# Reshaping an antibody against a Fis-like protein

The surface this antibody Fv covered in the models was mostly helical, mixing hydrophobic and charged side chains with a connecting loop and an acidic tail. It belonged to a putative Fis-like DNA-binding protein from Spiribacter.

Target sequence: MEDESAPERASVGPIRACVHDTVTAYFQHLDGQASHDLHRMVIEQAEAPLLEVVMRECAGNQTRAAAALGINRGTLRKKLRQYGLED

Starting antibody: VH: QVQLQESGPGLVKPSETLSLTCTVSGGSVSSSDYFWGWIRQPPGKGLEWIGSILLVVFTNYNPSLKSRVTISVDTSKNQFSLKMNSMTAADTAVYYCARARRPGDRGPYLVGLAYLDYWGQGTLVTVSS VL: QSALTQPPSVSGAPGQRVAISCTGSSANIGRRNNVHWYQQLPRTAPKLLIYGNSKRPSGVPDRFSGSQSGTSASLVITGLQPEDEADYFCQSSERVTDPVVFGTGTKVTVL

Predicted complex (target, then binder):
Amino acid sequence: MEDESAPERASVGPIRACVHDTVTAYFQHLDGQASHDLHRMVIEQAEAPLLEVVMRECAGNQTRAAAALGINRGTLRKKLRQYGLED
Amino acid sequence: QVQLQESGPGLVKPSETLSLTCTVSGGSVSSSDYFWGWIRQPPGKGLEWIGSILLVVFTNYNPSLKSRVTISVDTSKNQFSLKMNSMTAADTAVYYCARARRPGDRGPYLVGLAYLDYWGQGTLVTVSS
Amino acid sequence: QSALTQPPSVSGAPGQRVAISCTGSSANIGRRNNVHWYQQLPRTAPKLLIYGNSKRPSGVPDRFSGSQSGTSASLVITGLQPEDEADYFCQSSERVTDPVVFGTGTKVTVL
């Protein structure tokens, strides 16, 4: 029998639990065929709203947003272009 | 040629759950290239987005409906489905299933940028005692 | 987010030009090439007419064109024909993570 501890997904916070459960369900539904874009899809689902919220909170100031995200401004600008979030 | 066909009851009683299915032919419902969506149109009125599903697991719902809507996929039947709880007369509408495509060949997997390139014919759902 | 605003109706004689506007609550509508247009003939499903602000899918005549300027997007029909009598809806999203919203719809009448 497994230990008395419940799976720790409920105690690990919403982002970790969401990614874990979603990717687990993905493989349960697509047994026998894998997507080649899974990393990109998962990362984009989290990264787009992260950038949208941070840019809104920084009133569109990319220097402030880059500092809040902990990435350089050039990297931020590239990501904003990728998601269609420029200006 | 992708084709989509809605199926389900045309009449639902108030407070009960609507269950609709969309059968996809000429393409795969598990394809990572497309979102699979539900839209409704009350008689004589405009279109309302209900929600979509990407890659069987990534759902996106209209916030005003989110608490009572579930979209799911059955890969063995190449179908996706809509369940909507607690139906009222205000939910009487033609319900469409549709395929949504990302912008460009390598656009981001974000439904807010996508366009609906194939639609089912629609099915009228009436909510009445 | 409320629906995108469109005029309720426009009309023109055969051969004429009509234009349909689509205006969001934000000045950023169409900046992401994300305004799309659908034609709905009477008692039929909507059909994709224009995507990415201005691109036509195969089979759509070049008399249909889309554009974006400032705070609004526009669908133009030139050389208006009787079969163009339909409802027209725009679709977009203010934020990439927001749900899709449709315009209020425009009935085009051919006189």

Every structure and binding outcome here was computed rather than measured. Numbering runs sequentially along each chain, not by an antibody scheme.

## Heavy-chain serine 32 to glutamine; light-chain asparagine 33 to glutamine

Heavy-chain Ser32 rested against target Met41, while light-chain Asn33 had no lasting contact. The short version: likely better binding, so both substitutions stayed. Gln32 added hydrogen bonds to target Ser35 and His36, suggesting that its longer polar arm helped, though it was not tested alone.

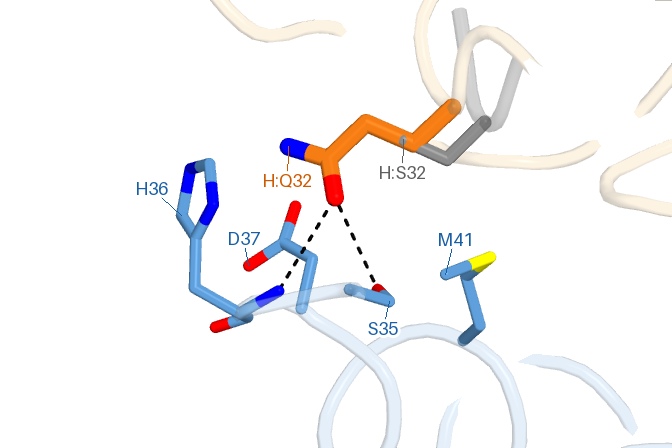
Heavy-chain serine 32 (gray) to glutamine (orange), with target Ser35, His36 and Met41 (blue). The close-ups each come from a single predicted structure, whose polar contacts are dashed; the text goes by what most predictions agree on, which may be fewer bonds.

## Heavy-chain glutamine 32 to serine and arginine 101 to methionine

Gln32 bonded to target Ser35 and His36; Arg101 had no regular partner. Introducing these substitutions lowered predicted affinity. Serine only grazed target Asp37 and Met41. The missing bonds may have mattered, as may an indirect effect of Met101.

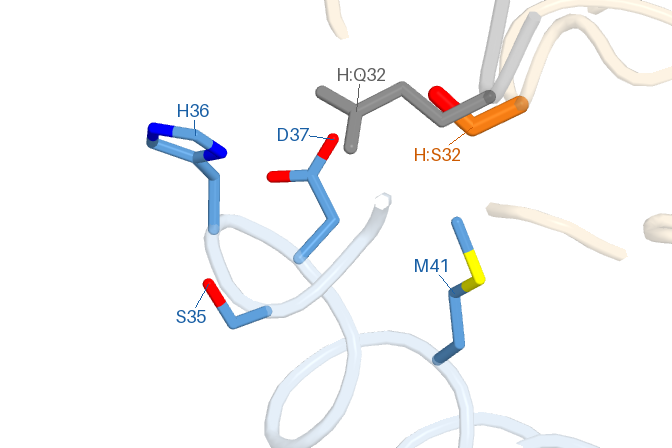
Heavy-chain glutamine 32 to serine, beside target Ser35, His36 and Met41.

## Heavy-chain glutamine 32 to serine and tyrosine 109 to phenylalanine

Gln32 still engaged target Ser35 and His36. Tyr109 lay against target Asp37, Arg40 and Met41, hydrogen-bonding to Asp37. This variant should bind about as well as the best design so far, which stayed unchanged. Phenylalanine kept the packing and Ser32 bonded to Asp37 instead, perhaps covering for the lost hydroxyl.

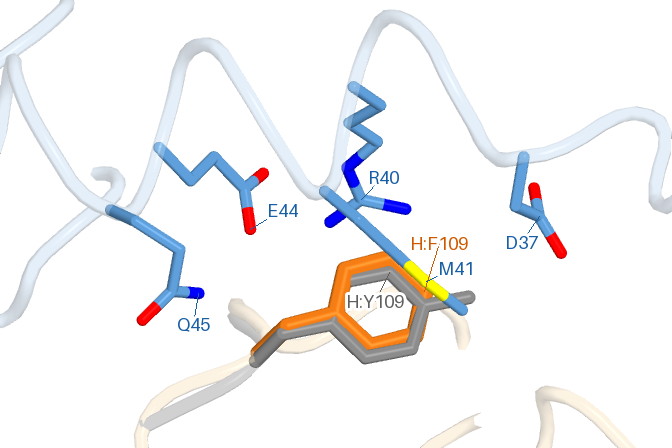
Heavy-chain tyrosine 109 to phenylalanine, beside target Asp37, Arg40 and Met41.

## Heavy-chain glutamine 32 to serine, glycine 107 to alanine and leucine 116 to phenylalanine

Gln32 held target Ser35 and His36, Gly107 made a backbone hydrogen bond with target Arg40, and Leu116 had no steady contact. In short: likely worse binding. The hydrogen bonds at both 32 and 107 disappeared, a plausible cause.

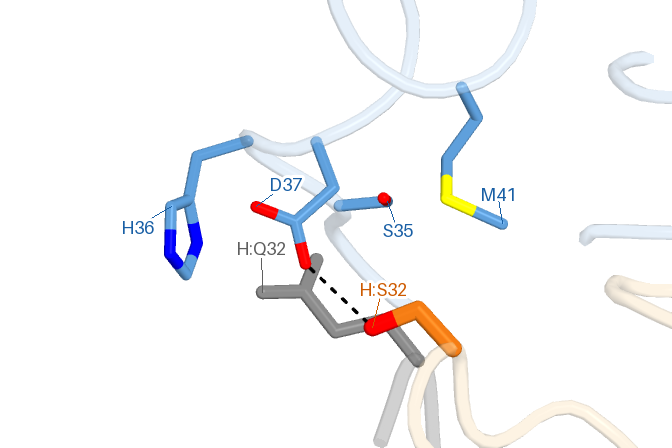
Heavy-chain glutamine 32 to serine, near target Ser35, His36 and Asp37.

## Heavy-chain glutamine 32 to serine, leucine 55 to alanine, valine 56 to leucine and tyrosine 109 to phenylalanine

Gln32 and Tyr109 had the partners just described. In CDR-H2, Leu55 touched target Tyr26, Ser35 and Met41, and Val56 touched His29. These substitutions raised predicted affinity, and all four were kept.

Ala55 retained Tyr26 and Met41, while Leu56 reached target Leu30 as well. Since the other two substitutions had been neutral together, the CDR-H2 pair probably supplied the gain by fitting this hydrophobic patch better.

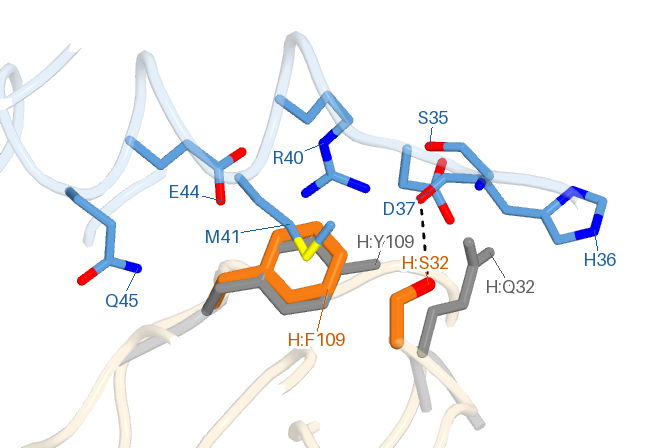
Heavy-chain tyrosine 109 to phenylalanine and glutamine 32 to serine, with target His36, Asp37 and Met41.

## Light-chain arginine 95 to tyrosine and valine 96 to tryptophan

Arg95 lay against target Glu52, near the similarly charged Arg56; Val96 touched target Ala48, Glu52 and Leu85. The variant should bind far less tightly than the best design so far. Tyr95 leaned on Arg56, while Trp96 lost Ala48, Leu85 and a backbone bond to Glu52. Two rings may have been too bulky here.

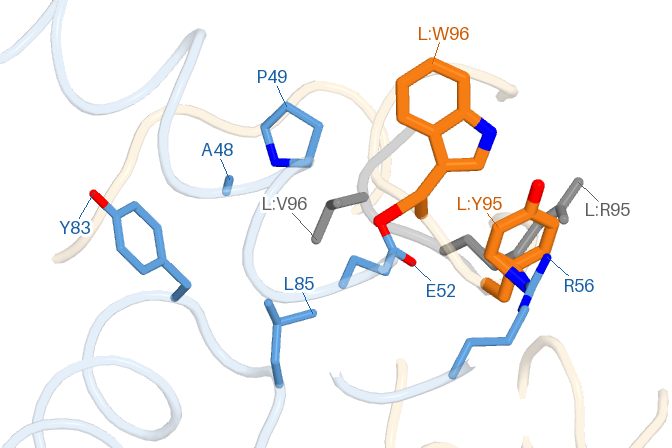
Light-chain valine 96 to tryptophan and arginine 95 to tyrosine, with target Glu52, Arg56 and Leu85.

## Heavy-chain serine 32 to leucine, alanine 55 to phenylalanine and glycine 107 to glutamine

Ser32 bonded to the target's His36 backbone, Ala55 touched Tyr26 and Met41, and Gly107 bonded to Arg40. The short version: likely much worse binding. No reliable docking emerged, so crowding from three larger side chains was only a guess.

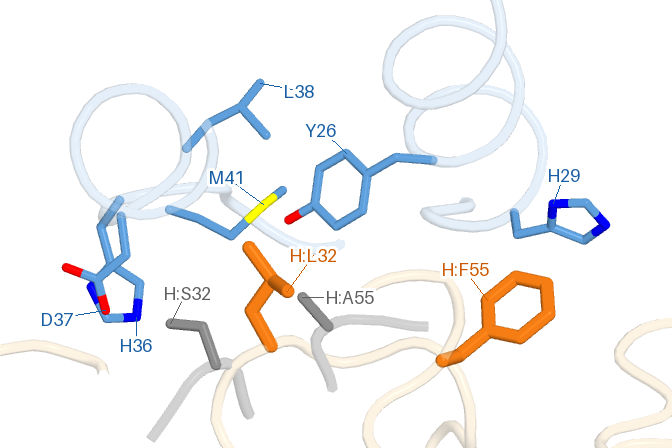
Heavy-chain serine 32 to leucine and alanine 55 to phenylalanine, with target Tyr26, His36 and Met41.

## Heavy-chain serine 30 to alanine, leucine 54 to tyrosine, alanine 55 to serine and phenylalanine 58 to leucine

Ser30 hydrogen-bonded to target Gln33. The other three surrounded target Met41, with Phe58 also covering Thr22, Val42 and Gln45. Introducing all four sharply lowered predicted affinity. The Gln33 bond vanished and Leu58 missed Val42; either loss could have contributed.

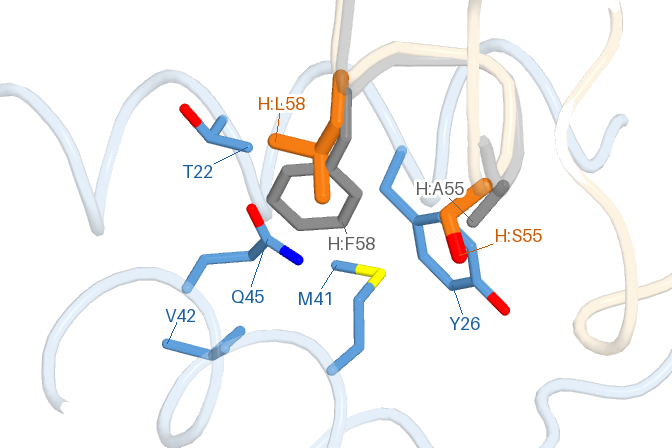
Heavy-chain phenylalanine 58 to leucine and alanine 55 to serine, with target Tyr26, Met41 and Val42.

## Heavy-chain valine 57 to tyrosine; light-chain arginine 95 to histidine

Heavy-chain Val57 sat on target Thr22, Ala25 and Tyr26; light-chain Arg95 touched Glu52. This variant should bind less tightly than the best design so far. Although His95 gained a bond to Glu52, Tyr57 traded Thr22 for target His29, and heavy-chain Ser30 and Ser32 lost their bonds. The ring may have displaced the loops.

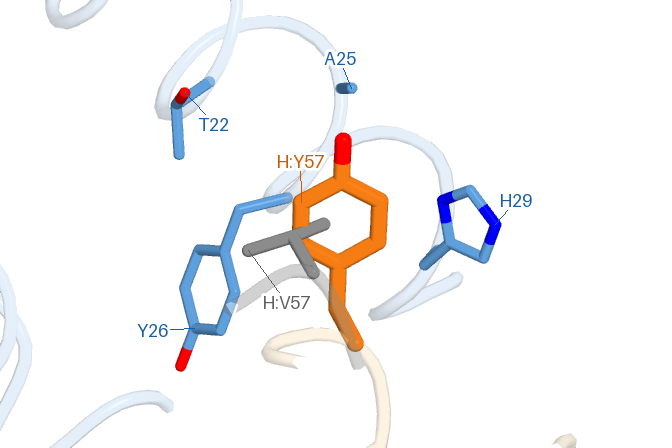
Heavy-chain valine 57 to tyrosine, beside target Thr22, Tyr26 and His29.

## Heavy-chain arginine 106 to leucine and phenylalanine 109 to leucine

Arg106 made a backbone bond with target Arg40. Phe109 packed against target Asp37, Arg40 and Met41, with backbone bonds to Glu44 and Gln45. In brief: likely far worse binding. Leu106 lost contact and Leu109 kept only the Glu44 bond, suggesting that a flat ring suited this spot better.

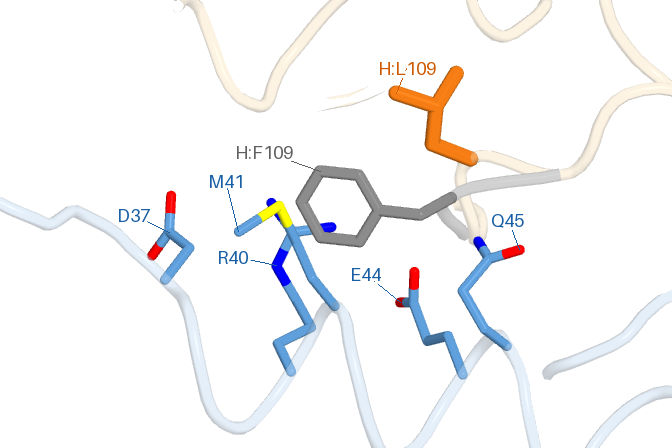
Heavy-chain phenylalanine 109 to leucine, with target Arg40, Met41 and Glu44.

## Heavy-chain serine 30 to threonine and alanine 55 to arginine; light-chain arginine 95 to tyrosine and valine 96 to asparagine

Heavy-chain Ser30 bonded to target Gln33, and Ala55 touched Tyr26 and Met41. Both light-chain residues met target Glu52. These substitutions greatly lowered predicted affinity. The model found no trustworthy arrangement, leaving the cause open, though arginine seemed ill suited to a hydrophobic patch.

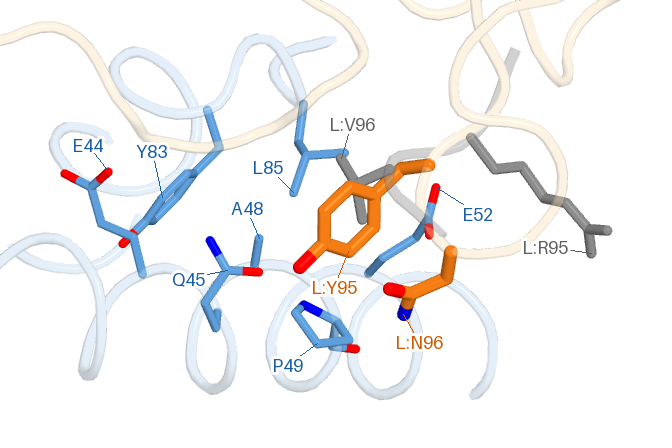
Light-chain valine 96 to asparagine and arginine 95 to tyrosine, overlaid on the earlier pose near target Ala48 and Glu52.

## Heavy-chain glycine 107 to valine and phenylalanine 109 to tyrosine

Gly107 bonded to target Arg40, which Phe109 covered along with Asp37 and Met41. The variant should bind more tightly, and it became the best design so far. Val107 kept the backbone bond, heavy-chain Asp105 added another to Arg40, and Tyr109 bonded to Asp37. Valine may have steadied CDR-H3, though its effect was not isolated.

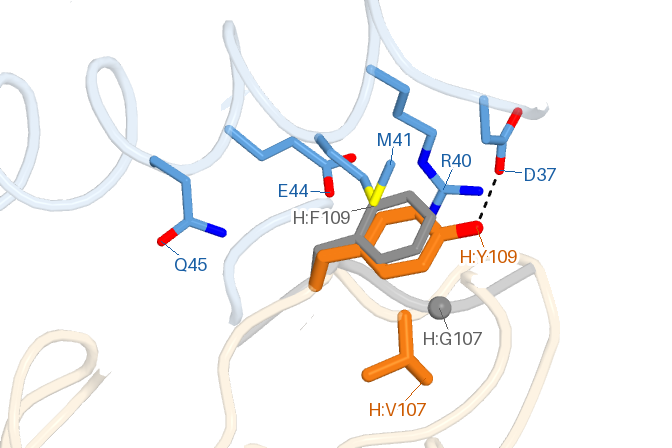
Heavy-chain phenylalanine 109 to tyrosine and glycine 107 to valine, with target Asp37 and Arg40.

## Heavy-chain tyrosine 109 to phenylalanine; light-chain glutamate 94 to asparagine and proline 99 to glycine

Heavy-chain Tyr109 bonded to target Asp37; neither light-chain residue held the target. The short version: likely better binding, and all three were carried forward. Phe109 kept its packing while heavy-chain Ser32 took up Asp37. The contacts did not clearly explain the gain; CDR-L3 may have resettled.

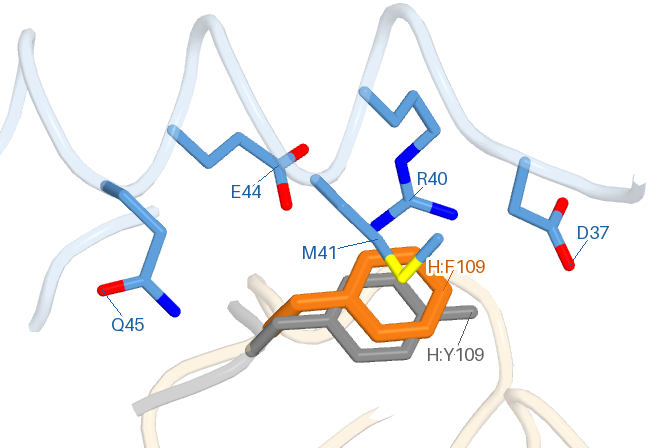
Heavy-chain tyrosine 109 to phenylalanine, near target Asp37, Arg40 and Met41.

## Heavy-chain phenylalanine 109 to tyrosine, leucine 110 to valine and leucine 113 to methionine; light-chain arginine 95 to lysine

Heavy-chain Phe109 covered target Asp37, Arg40 and Met41, Leu110 touched Ala48 and Tyr83, and Leu113 brushed Gln82 and Tyr83. Light-chain Arg95 now formed a salt bridge with target Asp87. These substitutions left predicted affinity about level and were not kept. Tyr109 bonded to Asp37 and Met113 packed against Tyr83, perhaps offsetting the lost Ala48 contact and salt bridge.

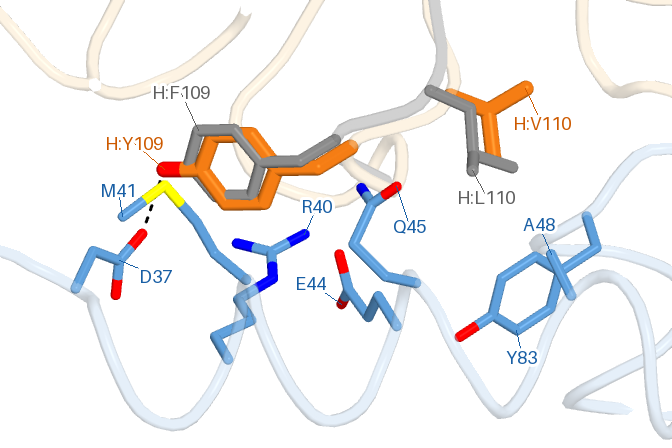
Heavy-chain phenylalanine 109 to tyrosine and leucine 110 to valine, with target Asp37, Ala48 and Tyr83.

## Heavy-chain serine 30 to leucine, serine 32 to isoleucine and valine 57 to histidine; light-chain valine 96 to tyrosine

Heavy-chain Ser30 grazed target Gln33, Ser32 bonded to Asp37, and Val57 covered Thr22, Ala25 and Tyr26. Light-chain Val96 touched target Glu52. This variant should bind far less tightly than the best design so far. Without a dependable modelled complex, no single substitution could be blamed.

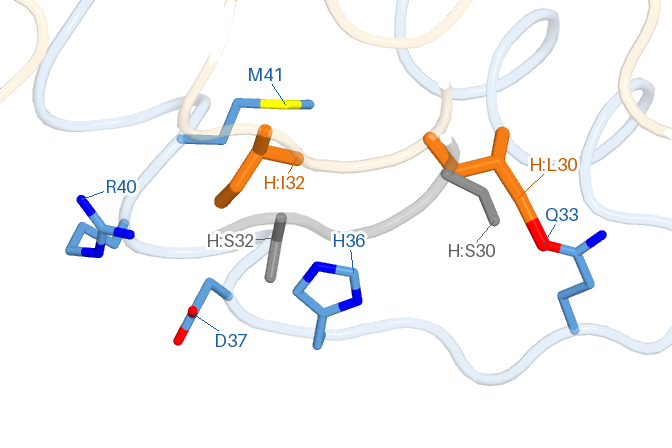
Heavy-chain serine 32 to isoleucine and serine 30 to leucine, with target Gln33 and Asp37.

## Heavy-chain phenylalanine 58 to isoleucine and leucine 110 to glutamine

Phe58 packed against target Thr22, Met41 and Val42, and Leu110 against Ala48 and Tyr83. In short: likely much worse binding. Ile58 touched only target Gln45, and Gln110 only Tyr83. Lost hydrophobic packing was the probable cost.

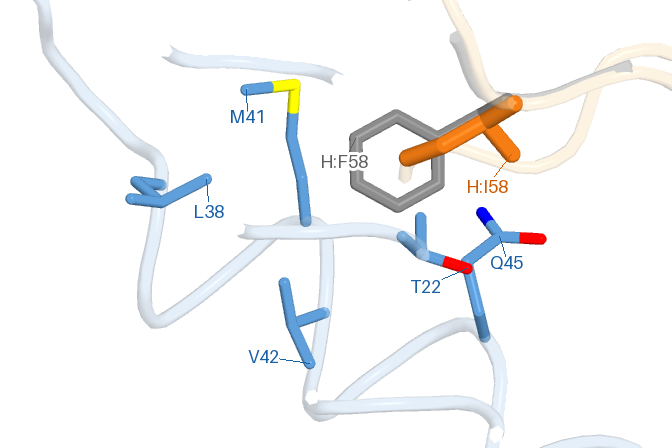
Heavy-chain phenylalanine 58 to isoleucine, with target Thr22, Met41, Val42 and Gln45.

## Heavy-chain serine 32 to leucine; light-chain arginine 32 to lysine

Heavy-chain Ser32 bonded to target Asp37 and touched Met41; light-chain Arg32 skimmed target Glu86. Introducing the pair lowered predicted affinity. Leucine packed more widely but lost the hydrogen bond. Lysine formed a salt bridge with Glu86 yet approached target Arg81, so repulsion may also have counted.

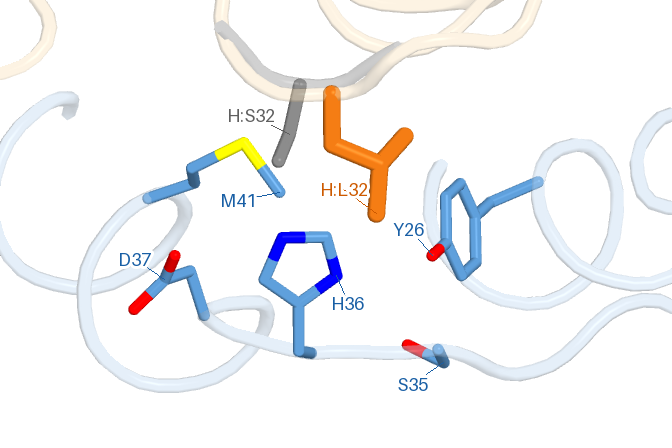
Heavy-chain serine 32 to leucine, beside target Tyr26, His36, Asp37 and Met41.

## What this target wants from a binder

The best design overall: VH: QVQLQESGPGLVKPSETLSLTCTVSGGSVSSSDYFWGWIRQPPGKGLEWIGSILALVFTNYNPSLKSRVTISVDTSKNQFSLKMNSMTAADTAVYYCARARRPGDRVPFLVGLAYLDYWGQGTLVTVSS VL: QSALTQPPSVSGAPGQRVAISCTGSSANIGRRQNVHWYQQLPRTAPKLLIYGNSKRPSGVPDRFSGSQSGTSASLVITGLQPEDEADYFCQSSNRVTDGVVFGTGTKVTVL

It carried heavy-chain Ala55, Leu56, Val107 and Phe109, plus light-chain Gln33, Asn94 and Gly99. Its interface was modelled confidently, and its predicted binding was far better than the starting antibody's.

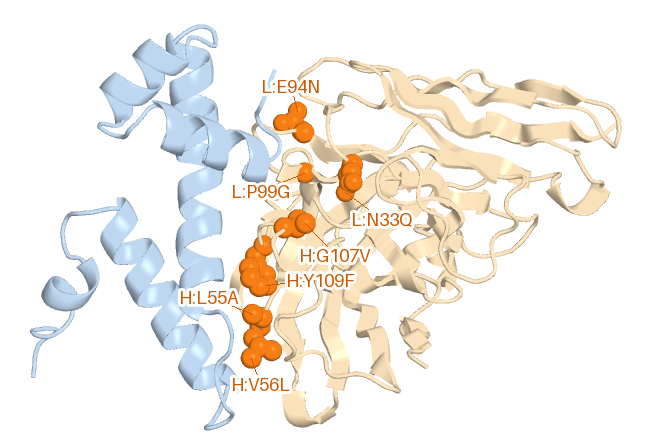
The final complex, with target in pale blue, antibody in pale orange and changed side chains as orange spheres.

The predictions favored a hydrophobic heavy-chain stretch from 54 to 58 over target Thr22, Tyr26, Leu30, Met41 and Val42, with alanine at 55, leucine at 56, valine at 57 and phenylalanine at 58. Heavy-chain 32 fared best with polar serine or glutamine near target His36 and Asp37.

In CDR-H3, they favored backbone bonds to target Arg40, Glu44 and Gln45, valine at 107, either phenylalanine or tyrosine at 109, and a hydrophobic residue at 110 against target Tyr83. On the light chain, they favored a positive charge at 95 near the target's acidic tail and a compact valine at 96.

They argued against losing the rings at heavy-chain 58 and 109, placing greasy side chains at heavy-chain 32, or adding rings at heavy-chain 55 and 57 or light-chain 95 and 96. Every trial combined substitutions, so these preferences remain inferences.